The starting design is an antibody Fv modelled against a bacterial Arc family DNA binding domain-containing protein.

Target: MAEKKKFLLRIDETIYTALEKWAADDMRSINAQIEFLLKDALRKAARMKDNGSPPLNNSNDTTNNN

Starting design: VH: EVQLQQSGAELVKPGASVKLSCKASGYTSRFSQSHWVKQRPGRGLEWIGRIITDTGKTKYNLKFKSKATLTVDKPSSTAYMQLSSLTSEDSAVYYCARLIATIEILPIYWGQGTTLTVSS VL: QAVVTQESALTTSPGETVTLTCRSSTGLDSTDHQVNWVQEKPRHLFTGLIGGDSIRMPGVPARFSGSLIGNKAALTITGAQTEDEAIYFCALGADRRLVFGGGTKLTVL

Here is the predicted structure of the unmutated complex.
Amino acid sequence: MAEKKKFLLRIDETIYTALEKWAADDMRSINAQIEFLLKDALRKAARMKDNGSPPLNNSNDTTNNN
Amino acid sequence: EVQLQQSGAELVKPGASVKLSCKASGYTSRFSQSHWVKQRPGRGLEWIGRIITDTGKTKYNLKFKSKATLTVDKPSSTAYMQLSSLTSEDSAVYYCARLIATIEILPIYWGQGTTLTVSS
Amino acid sequence: QAVVTQESALTTSPGETVTLTCRSSTGLDSTDHQVNWVQEKPRHLFTGLIGGDSIRMPGVPARFSGSLIGNKAALTITGAQTEDEAIYFCALGADRRLVFGGGTKLTVL
Repeated sequence: MAEKKKFLLRIDETIYTALEKWAADDMRSINAQIEFLLKDALRKAARMKDNGSPPLNNSNDTTNNN
Repeated sequence: EVQLQQSGAELVKPGASVKLSCKASGYTSRFSQSHWVKQRPGRGLEWIGRIITDTGKTKYNLKFKSKATLTVDKPSSTAYMQLSSLTSEDSAVYYCARLIATIEILPIYWGQGTTLTVSS
Repeated sequence: QAVVTQESALTTSPGETVTLTCRSSTGLDSTDHQVNWVQEKPRHLFTGLIGGDSIRMPGVPARFSGSLIGNKAALTITGAQTEDEAIYFCALGADRRLVFGGGTKLTVL
């Protein structure tokens, strides 16, 4: 199991408070909530590739302008 | 360390109401959640609902929505669950649990349980 | 609504490695789920063991480890001890509700 990358994050207090509440609501640690949201955002922007089989509801015809 | 102290055992008649309490000591968090869980022999653990200690916002398991009412007293860090219109099906051990999202872990702290017996 | 399934009973011996599993009917995704493991000892003593993301709660012995393997969560006890005889529940959040497995009774002989 690979160790997770550690780095210092400085973010706006209001963003942190919203993440803290969201993490509690979704029953995740704050780190897990942040990682979940980043993974979701990266996948939606087509900036994270899944190895192996493509998802059933995903197609190769999605266009990425970046 | 977080400790949860629940109120003592209750023996009540059908049709009555009861209010169970759960006092927390040893920490503070504005988004900590107080959860309530029912345990009967052979039926595992049933989630009743939760209340956010700082705001009083609740969420209930639909099965328990007309049975249970969750409240908090913020100054004393005490959560309450009122059970209404009691029947023999409400006889169980009831646990409170505190869920706190921290940076790295999602700890759940448990009370000792309160035995409720509903008997005519 | 998610249904969480655990072995009903397992038997091991002191010094052995035993693994308890926890499966969700809606599947488990390591990016979506943080599975908690809770130990119940006699007289309703509930103790949190794993606080999600395979991380032990403070003060929990190192012989307890959590993992997420495929579609299952696992609690492994490496070098089981007689005091580990207990009921073990897994718990997870789904739709902002806390969902429990049925519990595994571990016997250490």

All binding outcomes and structures here are computational predictions, not measurements. Antibody residues carry H: (heavy) or L: (light) and are numbered sequentially along each chain; target residues have no prefix.

CDR-H1 lies against the helix bearing Thr17, Glu20, Lys21 and Ala24. CDR-H3 covers Ala23, Ala24 and the loop residues Met27 and Arg28, and makes backbone hydrogen bonds with Ile30 and Asn31. CDR-L1 extends from Arg28 to Lys39, while CDR-L3 meets Asp25 and Asp26.

## Mutant 1: H:F31Y + L:R97I

H:Phe31 packs against Thr17, Glu20 and Lys21, and L:Arg97 grazes Met27. The mutant is inferior to the start by the score. H:Tyr31 loses Thr17, while L:Ile97 remains marginal. The added hydroxyl may fit poorly against the helix, though either mutation could be responsible.

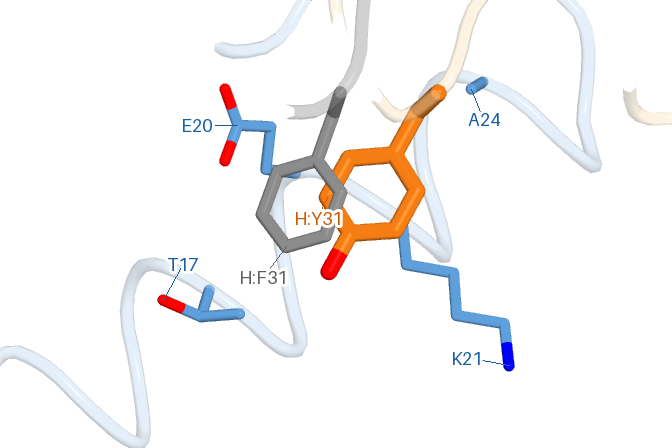
H:F31Y beside Thr17, Glu20 and Lys21, with the old side chain gray, the new one orange and target residues blue. Each close-up shows one of several predicted models, with close polar atoms joined by dashes; the text goes by what most predictions agree on, which may be fewer bonds.

## Mutant 2: H:I52F + H:T55D + L:D32S + L:R96K

H:Ile52 brushes Asp25, and H:Thr55 has no steady contact. L:Asp32 touches Arg28 and Phe36; L:Arg96 rests on Asp25 and pairs with Asp26. By the score this combination is superior, and it becomes the current lead.

H:Phe52 spreads over Lys21, Ala24 and Asp25. Salt bridges join H:Asp55 and H:Asp54 to Lys21, H:Arg50 to Asp25, and L:Lys96 to both Asp25 and Asp26. L:Ser32 keeps the backbone hydrogen bond to Arg28 but loses Phe36. Better charge matching and broader packing probably share the credit.

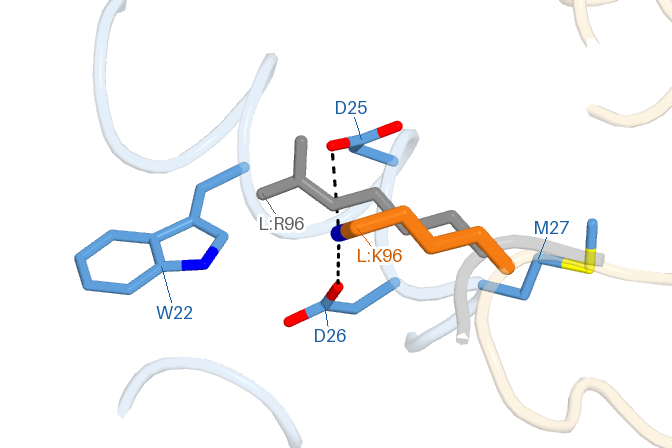
L:R96K with Asp25, Asp26 and Met27.

## Mutant 3: H:T102I + L:G93A

H:Thr102 bonds to Ile30 backbone to backbone, and L:Gly93 hardly reaches Met27. The score rates the pair inferior to the current lead. The backbone bond survives and L:Ala93 packs on Met27, but H:Arg50 loses its bridge to Asp25, and H:Phe52 and H:Asp54 lose Lys21. A small shift of CDR-H2 may explain the cost.

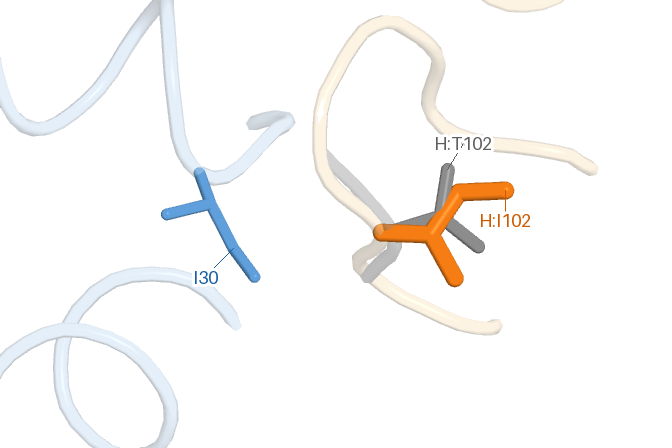
H:T102I next to Ile30.

## Mutant 4: H:T102S + H:I103N + L:G93E + L:R97F

H:Thr102 and H:Ile103 hold the backbone bonds to Ile30 and Asn31, with H:Ile103 also packing on Ile30. L:Gly93 and L:Arg97 skim Met27. This mutant is far inferior by the score.

H:Asn103 trades its packing for hydrogen bonds to Tyr16 and Asn31, L:Glu93 presses on Met27, and H:Ala101 loses Ala24. Placing a carboxylate against greasy methionine may cost more than the new polar contacts repay.

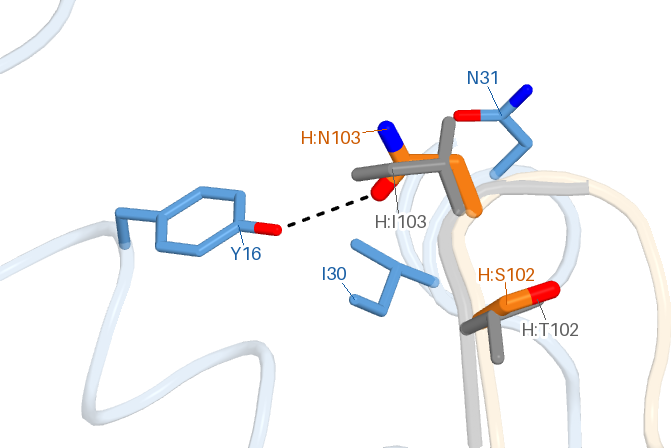
H:I103N + H:T102S with Tyr16, Ile30 and Asn31.

## Mutant 5: H:T102I + H:I105G

H:Thr102 has its backbone bond to Ile30, while H:Ile105 only brushes Ser29. The pair proves superior by the score and is carried forward as the current lead.

Both positions keep their contacts. However, L:Thr31 gains a backbone hydrogen bond to Arg28, and L:Gln34 shifts its packing from Ala32 to Ser29. Removing bulk at H:105 may let the light chain settle against the target loop. H:T102I also appears in mutant 3, so it does not guarantee a gain.

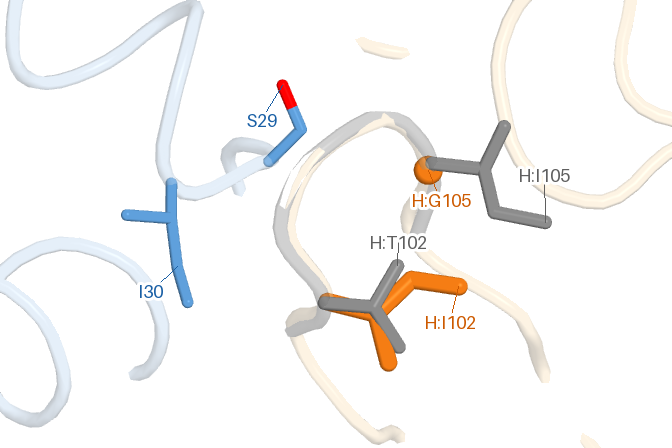
H:T102I + H:I105G near Ser29 and Ile30.

## Mutant 6: H:A101P + L:R97Q

H:Ala101 nestles against Ala23 and Ala24; L:Arg97 just reaches Met27. The result is inferior by the score. H:Pro101 retains only Ala24, and L:Gln97 stays peripheral. Proline's ring may keep CDR-H3 from lying flush with the helix.

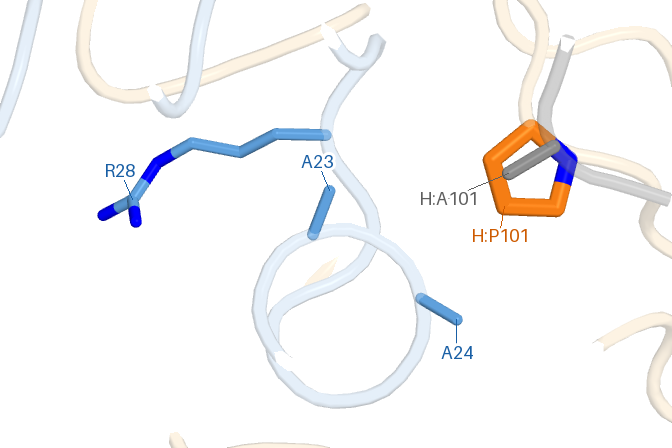
H:A101P with Ala23, Ala24 and Arg28.

## Mutant 7: H:A101P + L:L28I

H:Ala101, which touches Ala23 and Ala24, now changes together with L:Leu28, which has no steady target contact. By the score, the mutant is inferior. Ala23 is lost again and L:Ile28 adds no contact, making proline the likelier cause.

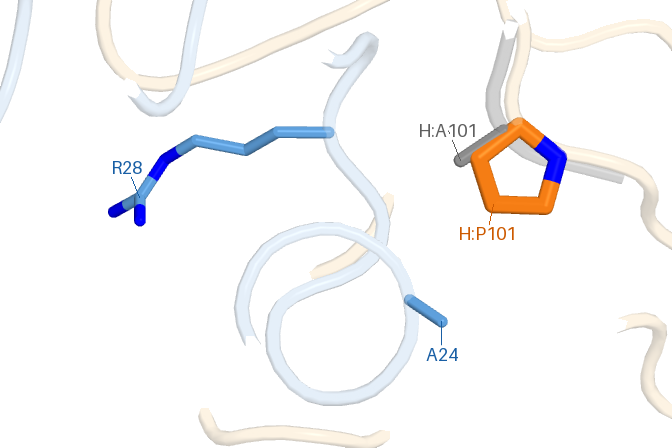
H:A101P near Ala24 and Arg28, with the old binder laid onto the new pose.

## Mutant 8: H:D54P + L:G93A

H:Asp54 forms a salt bridge with Lys21, and L:Gly93 grazes Met27. The score is about level, so the current lead stays. Both bridges to Lys21 disappear, as does one from H:Arg30 to Glu13. Meanwhile L:Ala93 and H:Gln33 pack on Met27, and H:Arg50 bonds to the Asp25 backbone. These gains may offset the losses.

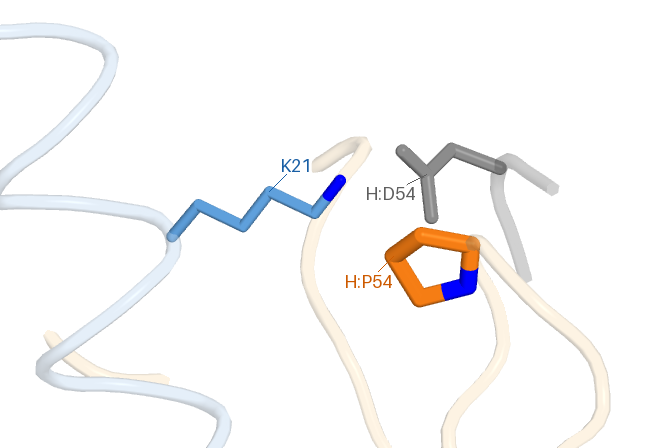
H:D54P beside Lys21.

## Mutant 9: H:A101P + L:H33N

H:Ala101 sits on Ala23 and Ala24, whereas L:His33 makes no lasting contact. The score finds this pair inferior. H:Pro101 once more misses Ala23, and L:Asn33 does not engage the target. The same result with three different partners strongly implicates proline, although it is never tested alone.

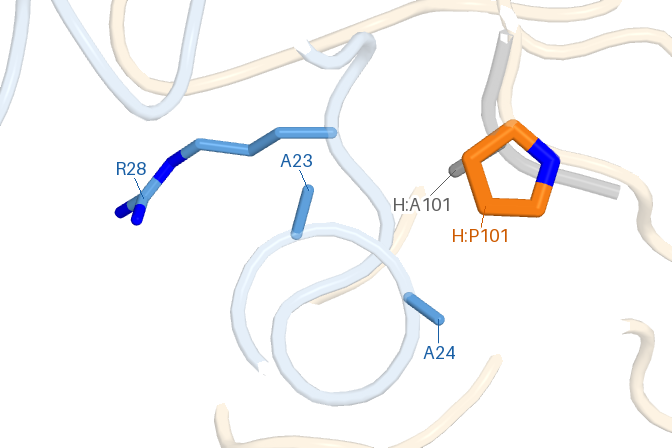
H:A101P against Ala23, Ala24 and Arg28.

## Mutant 10: H:R30A + H:L106Y

H:Arg30 bridges Glu13 and Glu20 and hydrogen-bonds to Thr17. H:Leu106 packs on Met27 and Arg28. Changing both is inferior by the score.

H:Ala30 loses all those contacts. H:Tyr106 keeps leucine's partners and bonds to the Ala24 backbone, but H:His35 and H:Leu99 lose Met27. Both the missing charge and crowding around the methionine could contribute.

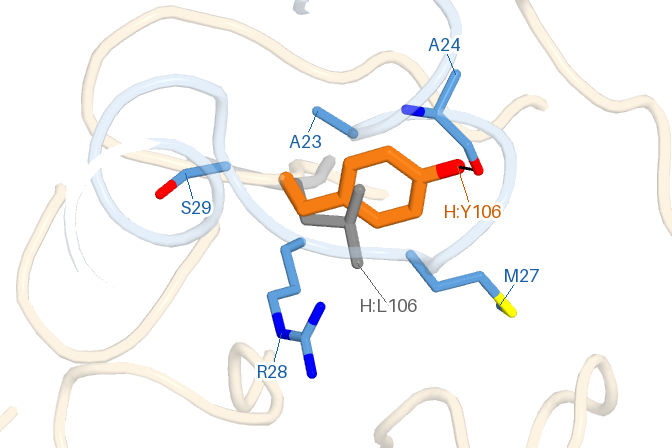
H:L106Y with Ala24, Met27 and Arg28.

## Mutant 11: H:F52L + L:S32D

H:Phe52 covers Lys21, Ala24 and Asp25, and L:Ser32 has a backbone bond to Arg28. The score is essentially unchanged, and neither mutation is kept. H:Leu52 hardly reaches the helix, and H:Arg50 loses its bridge to Asp25. L:Asp32, however, pairs with Arg28 and regains Phe36, plausibly compensating.

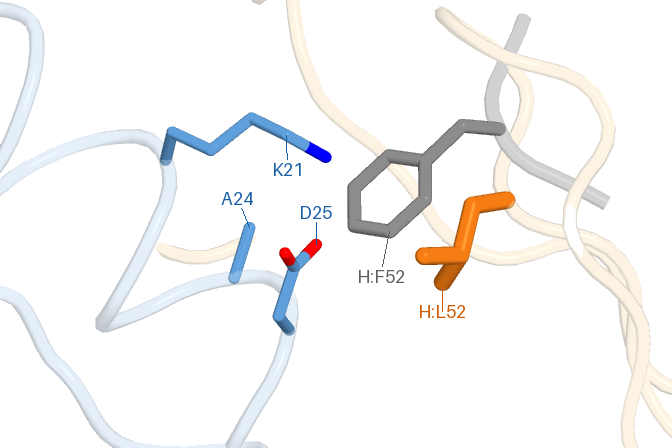
H:F52L beside Lys21, Ala24 and Asp25.

## Mutant 12: H:R30H + H:I102F + H:G105Y + L:Q34W

H:Arg30 engages Glu13, Thr17 and Glu20, and H:Ile102 bonds to the Ile30 backbone. H:Gly105 skims Ser29, while L:Gln34 packs on Arg28 and Ser29. By the score, the mutant is far inferior.

H:His30 holds no steady contact, and H:Phe102 and H:Tyr105 add none. L:Trp34 moves onto Met27, which H:His35 loses. The likely problems are lost salt bridges and too much bulk around the target loop.

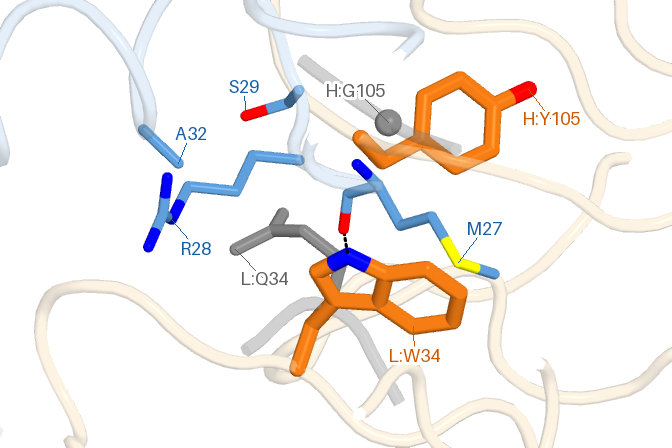
L:Q34W + H:G105Y around Met27, Arg28 and Ser29.

## Mutant 13: H:I102T + H:I103T

These isoleucines make the backbone bonds to Ile30 and Asn31, and H:Ile103 packs on Tyr16 and Ile30. The mutant roughly ties by the score, leaving the current lead in place. Both backbone bonds persist, and H:Thr103 exchanges its packing for another hydrogen bond to Asn31. The main chain seems to matter most here, and threonine preserves isoleucine's branched shape.

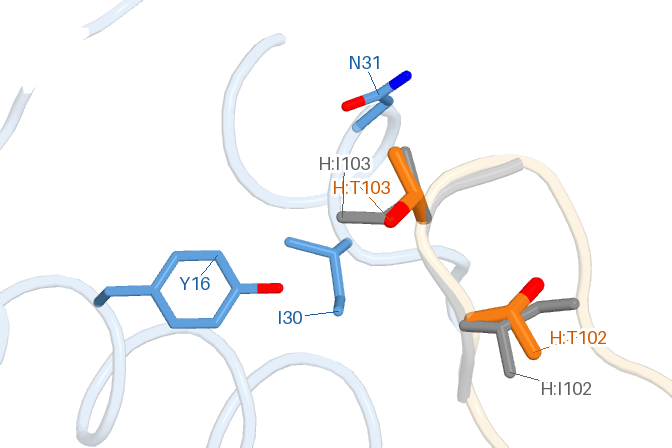
H:I103T + H:I102T with Tyr16, Ile30 and Asn31.

## Mutant 14: H:R50I + H:D54E + H:A101R + L:L98V

H:Arg50 pairs with Asp25 and H:Asp54 with Lys21. H:Ala101 touches Ala23 and Ala24, and L:Leu98 touches Met27. The outcome is far inferior by the score. The model cannot place this antibody reliably, so contacts offer no explanation. Forcing arginine into alanine's small space is one possibility.

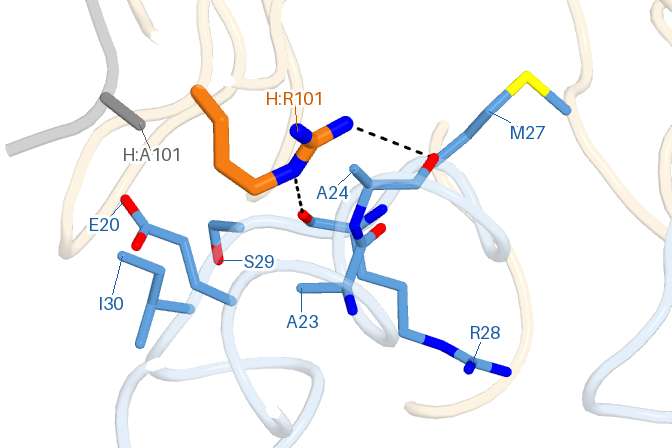
H:A101R amid Glu20, Ala23, Ala24 and Arg28.

## Mutant 15: H:R50H + H:L99I + H:L106P + L:L98M

H:Arg50 bridges Asp25, and all three leucines pack on Met27, with H:Leu106 also reaching Arg28. The score marks this set as far inferior. Of the four replacements, only H:Ile99 stays in steady contact, and H:Arg30 loses Glu13 and Thr17. H:Pro107 picks up Met27, but dismantling the leucine cluster and a salt bridge probably outweighs that.

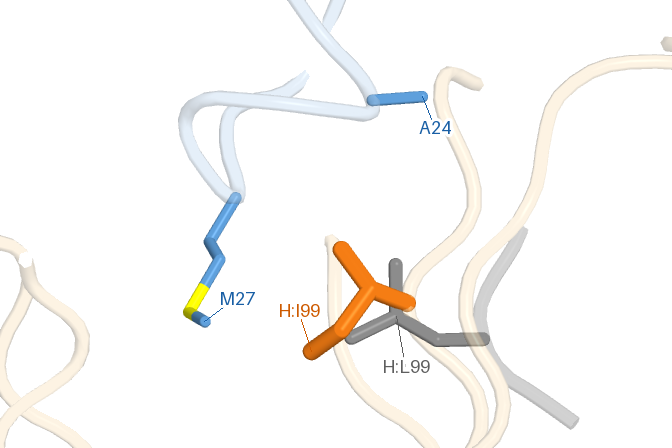
H:L99I with Ala24 and Met27.

## Mutant 16: H:D54N + H:A101G

H:Asp54 pairs with Lys21, and H:Ala101 rests on Ala23 and Ala24. This mutant is inferior by the score. Neither replacement keeps a steady contact, and the H:Asp55 and H:Arg50 bridges also vanish. Since mutant 8 tolerates losing the Lys21 bridges, the missing alanine methyl may matter, although that mutant has compensating contacts.

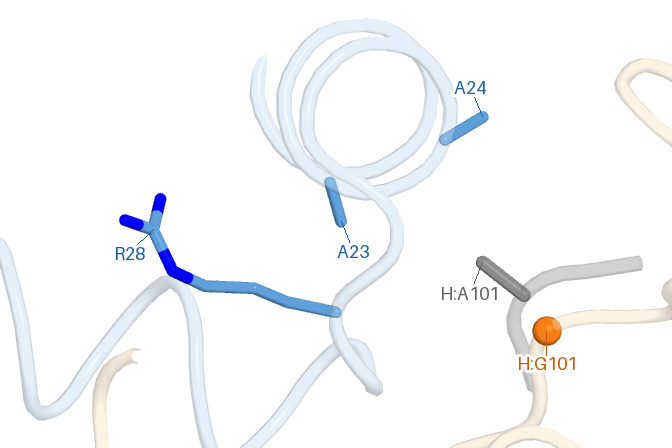
H:A101G near Ala23, Ala24 and Arg28.

## The final design

Mutant 5 is the overall best, carrying H:I52F + H:T55D + H:T102I + H:I105G + L:D32S + L:R96K. It is superior to the start by the score, and its predicted interface is moderately confident.

Final design: VH: EVQLQQSGAELVKPGASVKLSCKASGYTSRFSQSHWVKQRPGRGLEWIGRIFTDDGKTKYNLKFKSKATLTVDKPSSTAYMQLSSLTSEDSAVYYCARLIAIIEGLPIYWGQGTTLTVSS VL: QAVVTQESALTTSPGETVTLTCRSSTGLDSTSHQVNWVQEKPRHLFTGLIGGDSIRMPGVPARFSGSLIGNKAALTITGAQTEDEAIYFCALGADKRLVFGGGTKLTVL

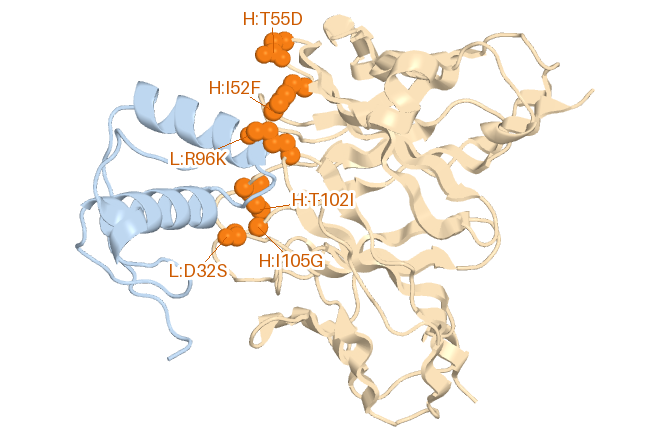
The final complex, with the target pale blue, the binder pale orange and side chains that differ from the start as orange spheres.

## What this target wants

The predictions favor a nonpolar cluster around Met27, supplied by H:Leu99, H:Leu106 and L:Leu98 with H:His35 alongside. They also favor matching charges: H:Arg30 for Glu13 and Glu20, H:Arg50 and L:Lys96 for the Asp25 and Asp26 patch, and aspartates at H:54 and H:55 for Lys21. Phenylalanines at H:31 and H:52 cover the helix, although losses at H:52 and H:54 appear recoverable through other contacts.

In CDR-H3, the model prefers alanine at H:101 against Ala23 and Ala24, and every mutant replacing it is inferior. H:102 and H:103 supply backbone bonds and can accommodate isoleucine or threonine, while glycine suits H:105.

The predictions argue against removing H:Arg30, disrupting the leucine cluster, or crowding the loop from Met27 to Ser29 with large rings or a carboxylate against the methionine. Because every mutant combines several mutations, these preferences remain inferences.